Side-chain changes in a minibinder against a Nocardia oxidoreductase

The target is an oxidoreductase from Nocardia, possibly a single domain of it.

Target sequence: MADWVRTHTGVEGFVEPKTTVTDVTVVLVAADGEWTRRIVGERGARRLARDLRIPVYDVGKTGYPQRMRDYDARRRIERKHALERELGED

Starting binder sequence: SSPEFIALMRLLLARLEEHEGDDEAFDEMLDLYLENASPEDRKEFLRKIKEALREAEEKEGKLSESARESVMESAQAEVMREYLANN

Here is the predicted structure of the unmutated complex.
Amino acid sequence: MADWVRTHTGVEGFVEPKTTVTDVTVVLVAADGEWTRRIVGERGARRLARDLRIPVYDVGKTGYPQRMRDYDARRRIERKHALERELGED
Amino acid sequence: SSPEFIALMRLLLARLEEHEGDDEAFDEMLDLYLENASPEDRKEFLRKIKEALREAEEKEGKLSESARESVMESAQAEVMREYLANN
């Protein structure tokens, strides 16, 4: 997690509540919209901003940033094109 | 496979099952699966998709673009569910 923050620019954290299937998670979002999800637990979530020296938000209050949605839209198109190429290569 | 990868896949499967048409959960789950798939798992994944498309075309004839996409997504979801059931 800290390594991902060190290798990306302008990282912000978005904390998601625990569910019946997993503990508290964080979504780390870089300036270009690239993102990753990590399991941190309630204790880890309370320490994120200090430990990583980044802004951290509650996703229920802020939602996810638009740059993340834009990144996802590009990734979806790219993934579909890659899959269609592989299906045609047989 | 790492315990975290499996836990995240289960989280996303639960979202997908709760929320009909959650394209973002499906896309993330697919990305996680393909990032962690062995070369053998990836080949089997593609083979299963091709098989599902062939079977649908044998029954229905030429598929519309939306029907083709639906068949592919169902096959992808089934492969990922089977993977989680075995791990």

All structures and binding outcomes here are computed predictions, not measurements.

The first candidate carries E4P in binder helix 1, where E4 lies against target strand residue I39 and hydrogen bonds to its backbone. It is a poorer predicted binder than the starting design, which remains the running best. P4 makes no stable contact, probably because proline has neither the reach nor the polar group for that bond.

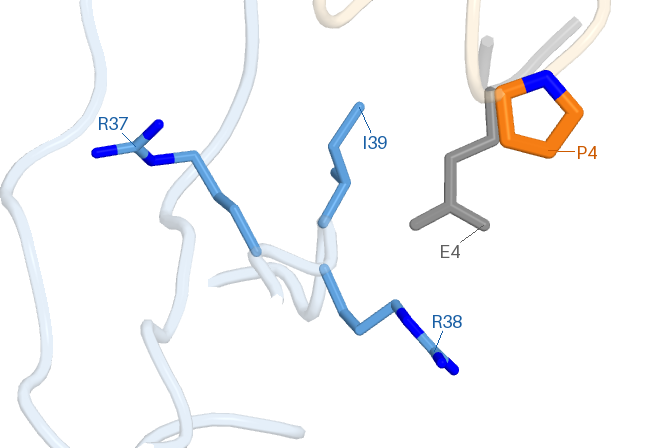
E4P near target R37, R38 and I39, with the old side chain gray, the new one orange and target residues blue. Throughout, dashed lines are the polar contacts of just the one model drawn; the discussion ignores those that don't recur across predictions.

D23E+M72I alters binder helices 2 and 4. D23 rests against target R76 in a salt bridge, and M72 contacts target L83 and L87. Predicted affinity is higher, and both changes enter the running best. E23 touches R76 without the bridge, I72 keeps only L83, binder L46 gains target L87, and binder R15 loses its bridge to target E16. The hydrophobic side chains may fit together better, but neither change can be credited alone.

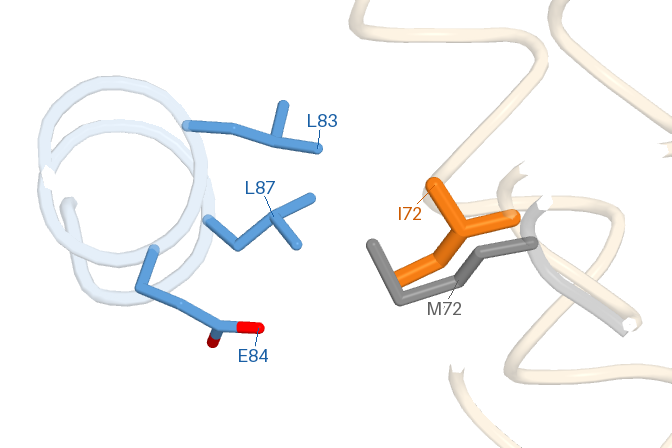
M72I beside target L83, E84 and L87.

L11Q replaces a helix 1 leucine that contacts target loop residue T22. The modelled interaction gets weaker. Q11 reaches T22 and I39, while binder E4 loses its contact with target R38 and its hydrogen bond to I39. A polar amide may suit this site less well than leucine.

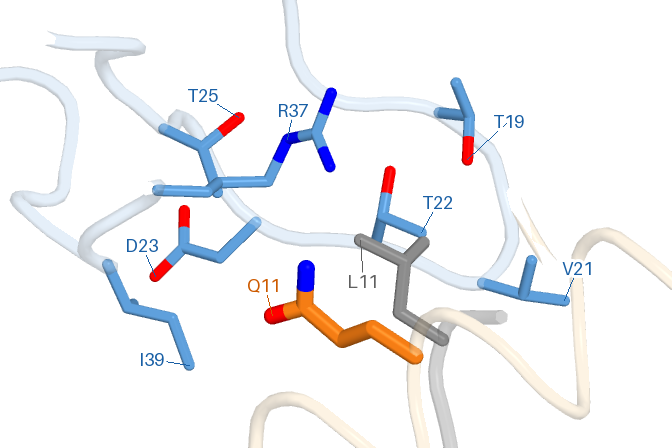
L11Q with target V21, T22 and I39.

D31N+R68A changes two charged binder residues: D31 pairs with target R75 and R79, and R68 with target E84. Predicted affinity is far lower, and the binder can no longer be placed reliably. Losing charge pairs along the target helix is a plausible cause, although the two effects cannot be separated.

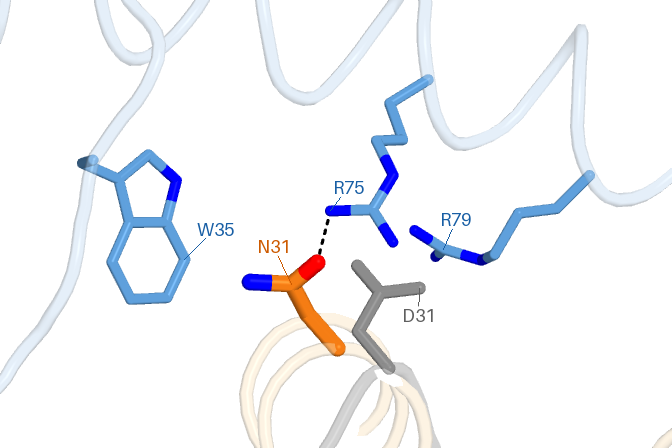
D31N near target W35, R75 and R79.

E24G affects a helix 2 residue with no persistent target contact. Predicted binding is about the same, and the change is not kept. G24 also makes no contact, and binder K50 gains a salt bridge with target D90. The side chain at 24 seems to contribute little.

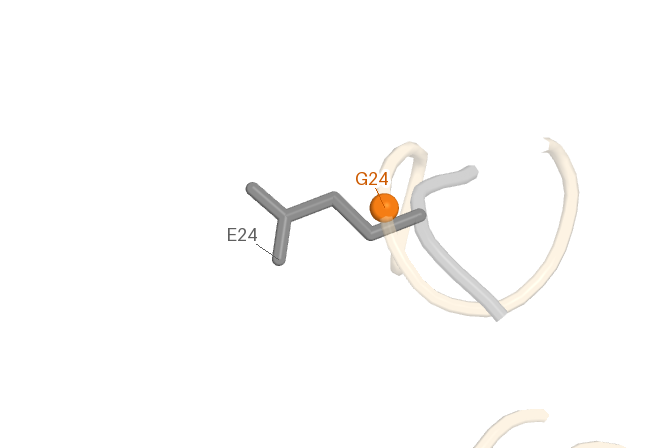
E24G, with no target residue close enough to draw.

In helix 4, Q76M replaces a glutamine that only grazes target L83. Predicted affinity is essentially unchanged, so the running best stands. M76 settles against L83, but binder L46 loses target L87, and the gain and loss may cancel.

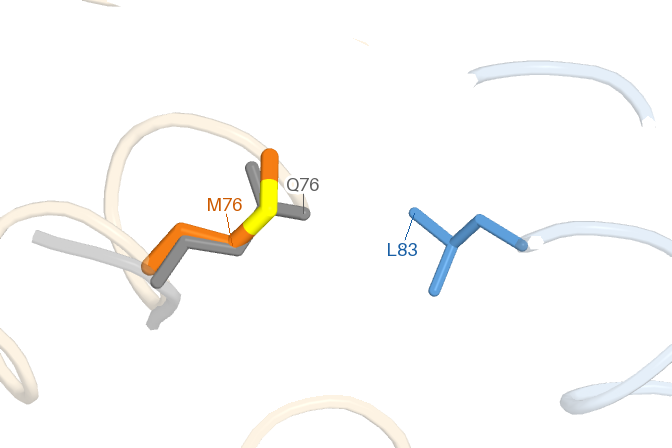
Q76M next to target L83.

L8W enlarges a helix 1 residue that sits on target R37 and I39. This candidate is a much poorer predicted binder. W8 adds contact with R38, but binder E4 loses both R38 and its hydrogen bond to I39. The bulky ring probably disturbs how the helix lies along the strand.

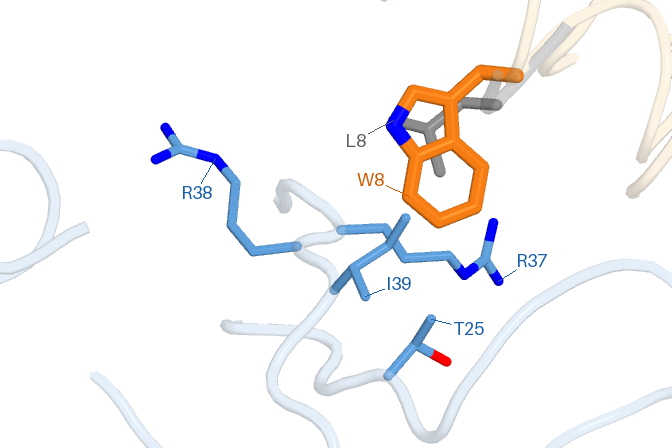
L8W with target R37, R38 and I39.

L8G removes the same side chain from target R37 and I39. It is predicted to weaken binding greatly, and no dependable binding arrangement emerges. Glycine offers no hydrophobic surface and tends to destabilize helices. Together with L8W, this suggests that the site needs a side chain of about leucine's size.

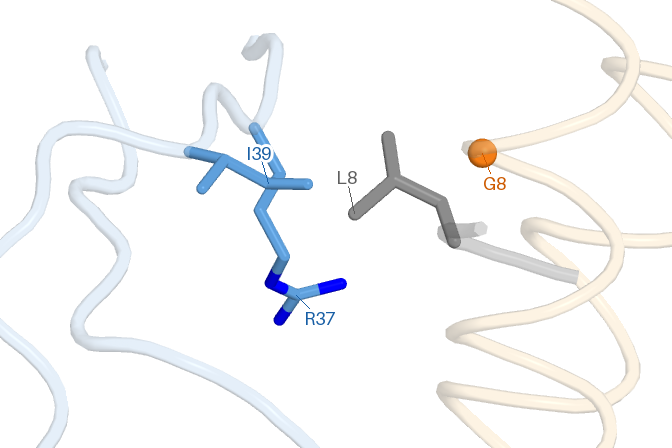
L8G with target R37 and I39.

L30Y+D31T changes neighbors in helix 2, where L30 lies against target R79 and D31 forms salt bridges with target R75 and R79. The modelled interaction gets much weaker. Y30 keeps its contact, but T31 offers only a hydrogen bond to R79, and binder D27 shifts from R79 toward target R76. Lost charge pairing would fit both candidates that neutralize D31, though neither isolates that change.

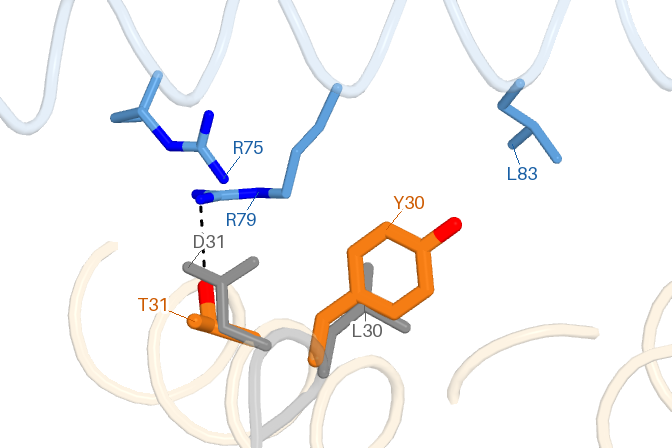
L30Y+D31T facing target R75, R79 and L83.

K50Y replaces a helix 3 lysine that contacts target L87. Predicted affinity is much lower. Y50 still touches L87 and binder E65 gains a bridge to target K80, while binder E4 loses its hold on target R38 and the I39 backbone. Removing a positive charge near the target's acidic end may matter, but the local contacts do not explain so large a drop.

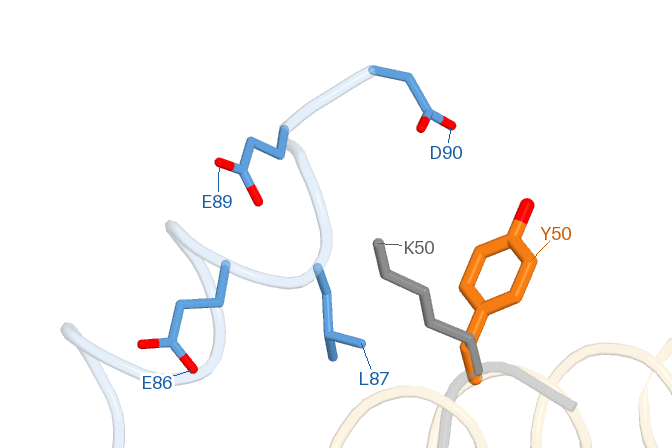
K50Y among target E86, L87, E89 and D90.

D27E+E28D exchanges the lengths of two helix 2 acids. D27 bridges target R76 and R79 and lies against the latter, while E28 touches target W35 and bridges target R37. The pair is predicted to weaken binding sharply. These bridges survive, but E27 now leans on R76 and D28 sits near the like charge of target D72. Binder R15 gains a bridge to target E16, binder D31 touches target R75, and binder E4 loses target R38. Reach appears to matter as well as charge, at one position or both.

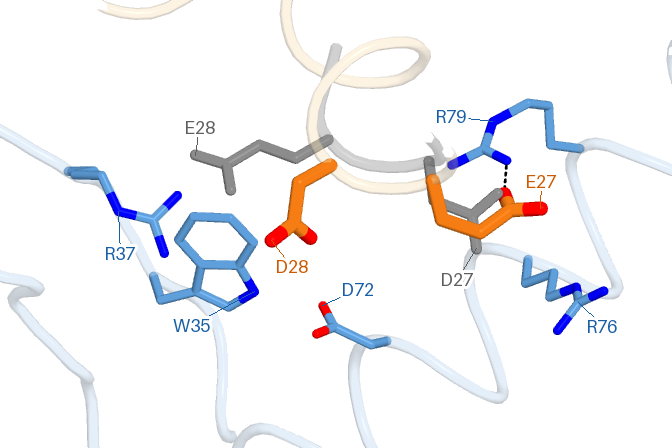
D27E+E28D with target W35, R37, D72, R76 and R79.

L8E+I72Y alters binder L8, which contacts target R37 and I39, and binder I72, which contacts target L83. The result is a far poorer predicted binder whose position on the target is uncertain. A charge beside I39 or a large ring beside L83 could each be responsible.

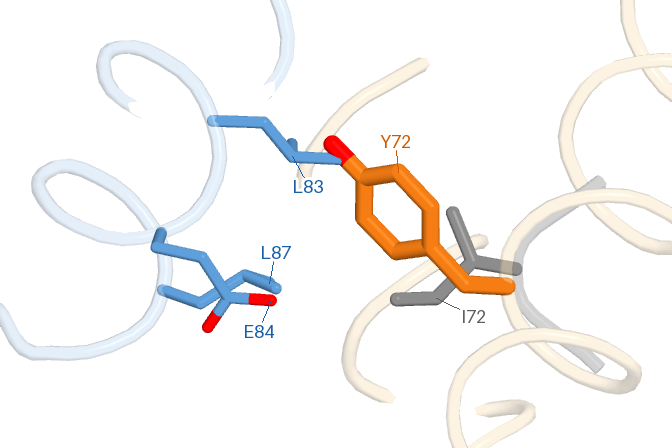
I72Y overlaid on the earlier design's pose, near target L83, E84 and L87.

L12A shortens a helix 1 residue that only brushes target R37. The modelled interaction gets stronger, and this candidate becomes the running best. A12 has no lasting target contact, binder A14 loses target V21, and binder E24 moves near the like charge of target D72. These contacts do not explain the gain, although the smaller side chain may let the helix settle more comfortably.

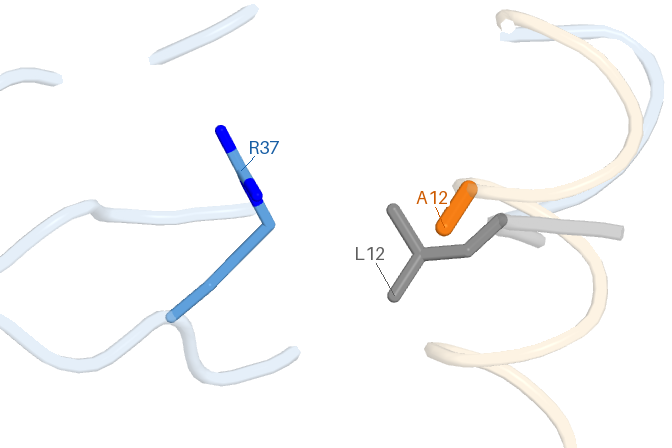
L12A near target R37.

L11Q is now applied to the design carrying A12, in which L11 contacts target V21 and T22. Predicted affinity is lower. Q11 touches and hydrogen bonds to T22 but loses V21, and binder E24 moves away from target D72. The new bond apparently does not make up for the lost hydrophobic contact.

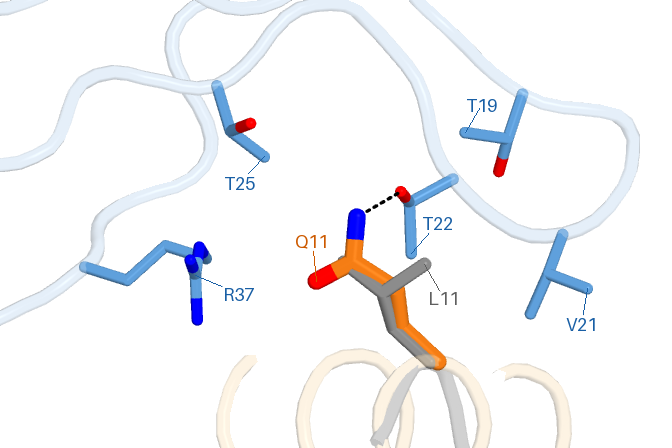
L11Q with target T19, V21 and T22.

E4F+L11W puts aromatic rings in helix 1. E4 contacts target R38 and I39 and hydrogen bonds to the I39 backbone, and L11 contacts target V21 and T22. Predicted binding is much weaker. F4 makes no sustained contact and W11 keeps only T22, although binder L53 gains target L87. Either change could loosen helix 1.

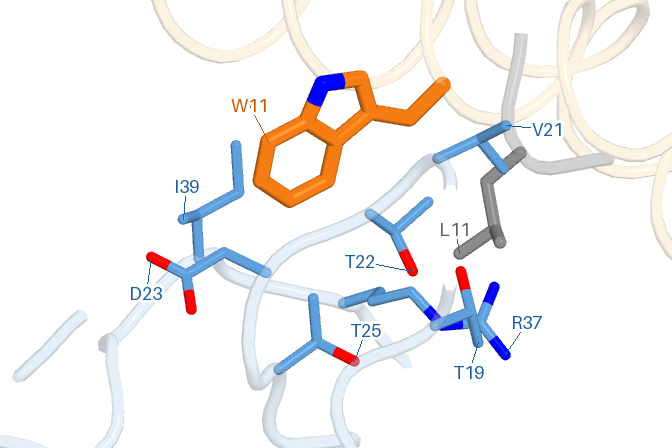
L11W with target V21, T22, R37 and I39.

L11A trims the leucine that lies against target V21 and T22. It is predicted to weaken binding. A11 hardly reaches either residue, while binder I49 gains target L87. As with the other replacements here, the likely cost is leucine's hydrophobic fit against the loop.

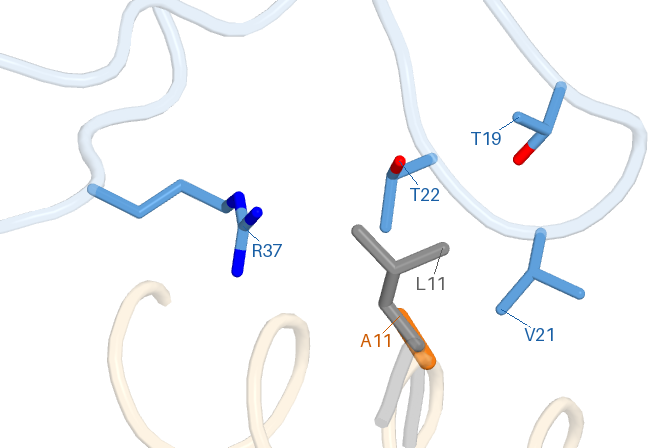
L11A with target T19, V21 and T22.

I49V+L53A shortens two helix 3 residues. I49 lightly touches target L83 and L87, and L53 lightly touches L87. The candidate is a poorer predicted binder, so the running best stays. V49 only skims L87 and A53 loses contact. Binder K50 gains a hydrogen bond to the L87 backbone, but binder L46 loses L87. One or both of the original residues may support the packing around this target leucine.

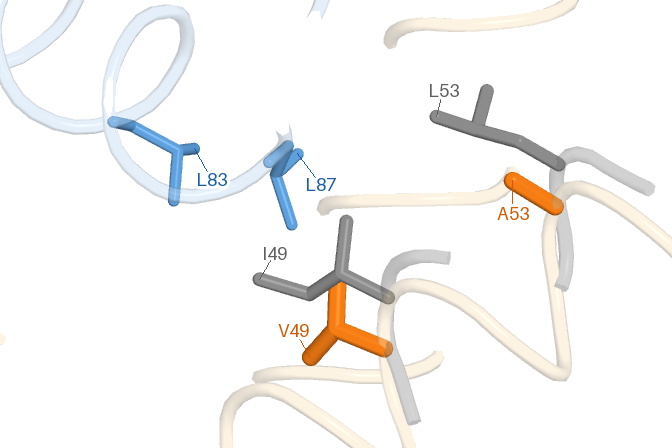
I49V+L53A near target L83 and L87.

The best design overall carries L12A+D23E+M72I and is a far better predicted binder than the start, with a confidently modelled interface.

Final binder sequence: SSPEFIALMRLALARLEEHEGDEEAFDEMLDLYLENASPEDRKEFLRKIKEALREAEEKEGKLSESARESVIESAQAEVMREYLANN

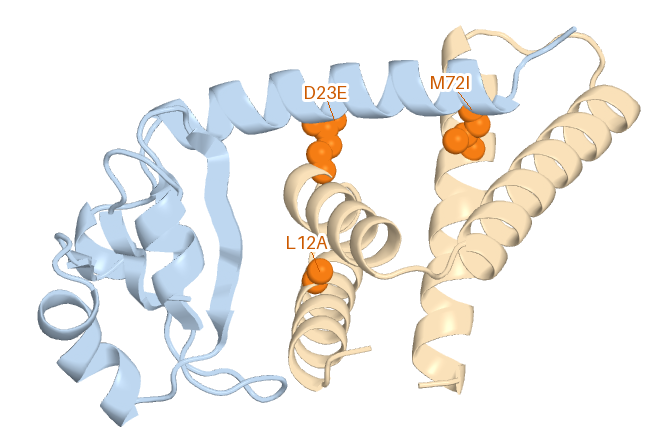
The final complex, with the target pale blue, the binder pale orange and side chains that differ from the start as orange spheres.

Along the target's strand and loop, the predictions favor glutamate at binder position 4 to hydrogen bond with the I39 backbone, leucine at 8 against R37 and I39, and leucine at 11 against V21 and T22. Alanine is preferred to leucine at 12. Facing the target's arginines, they favor acids of the original lengths: binder D27 for R76 and R79, E28 for R37, and D31 for R75 and R79. Further along the target helix, binder L46, K50 and I72 cover L83 and L87, while binder R68, E69 and E73 pair with target E84, K80 and R76. Several of these preferences rest on paired changes or on modelled contacts alone.

The predictions argue against proline at binder position 4, much larger or smaller side chains at 8, glutamine or alanine at 11, and tyrosine at 50. With less certainty about the individual positions, they also disfavor neutralizing D31, swapping the acids at 27 and 28, and shortening 49 and 53 together.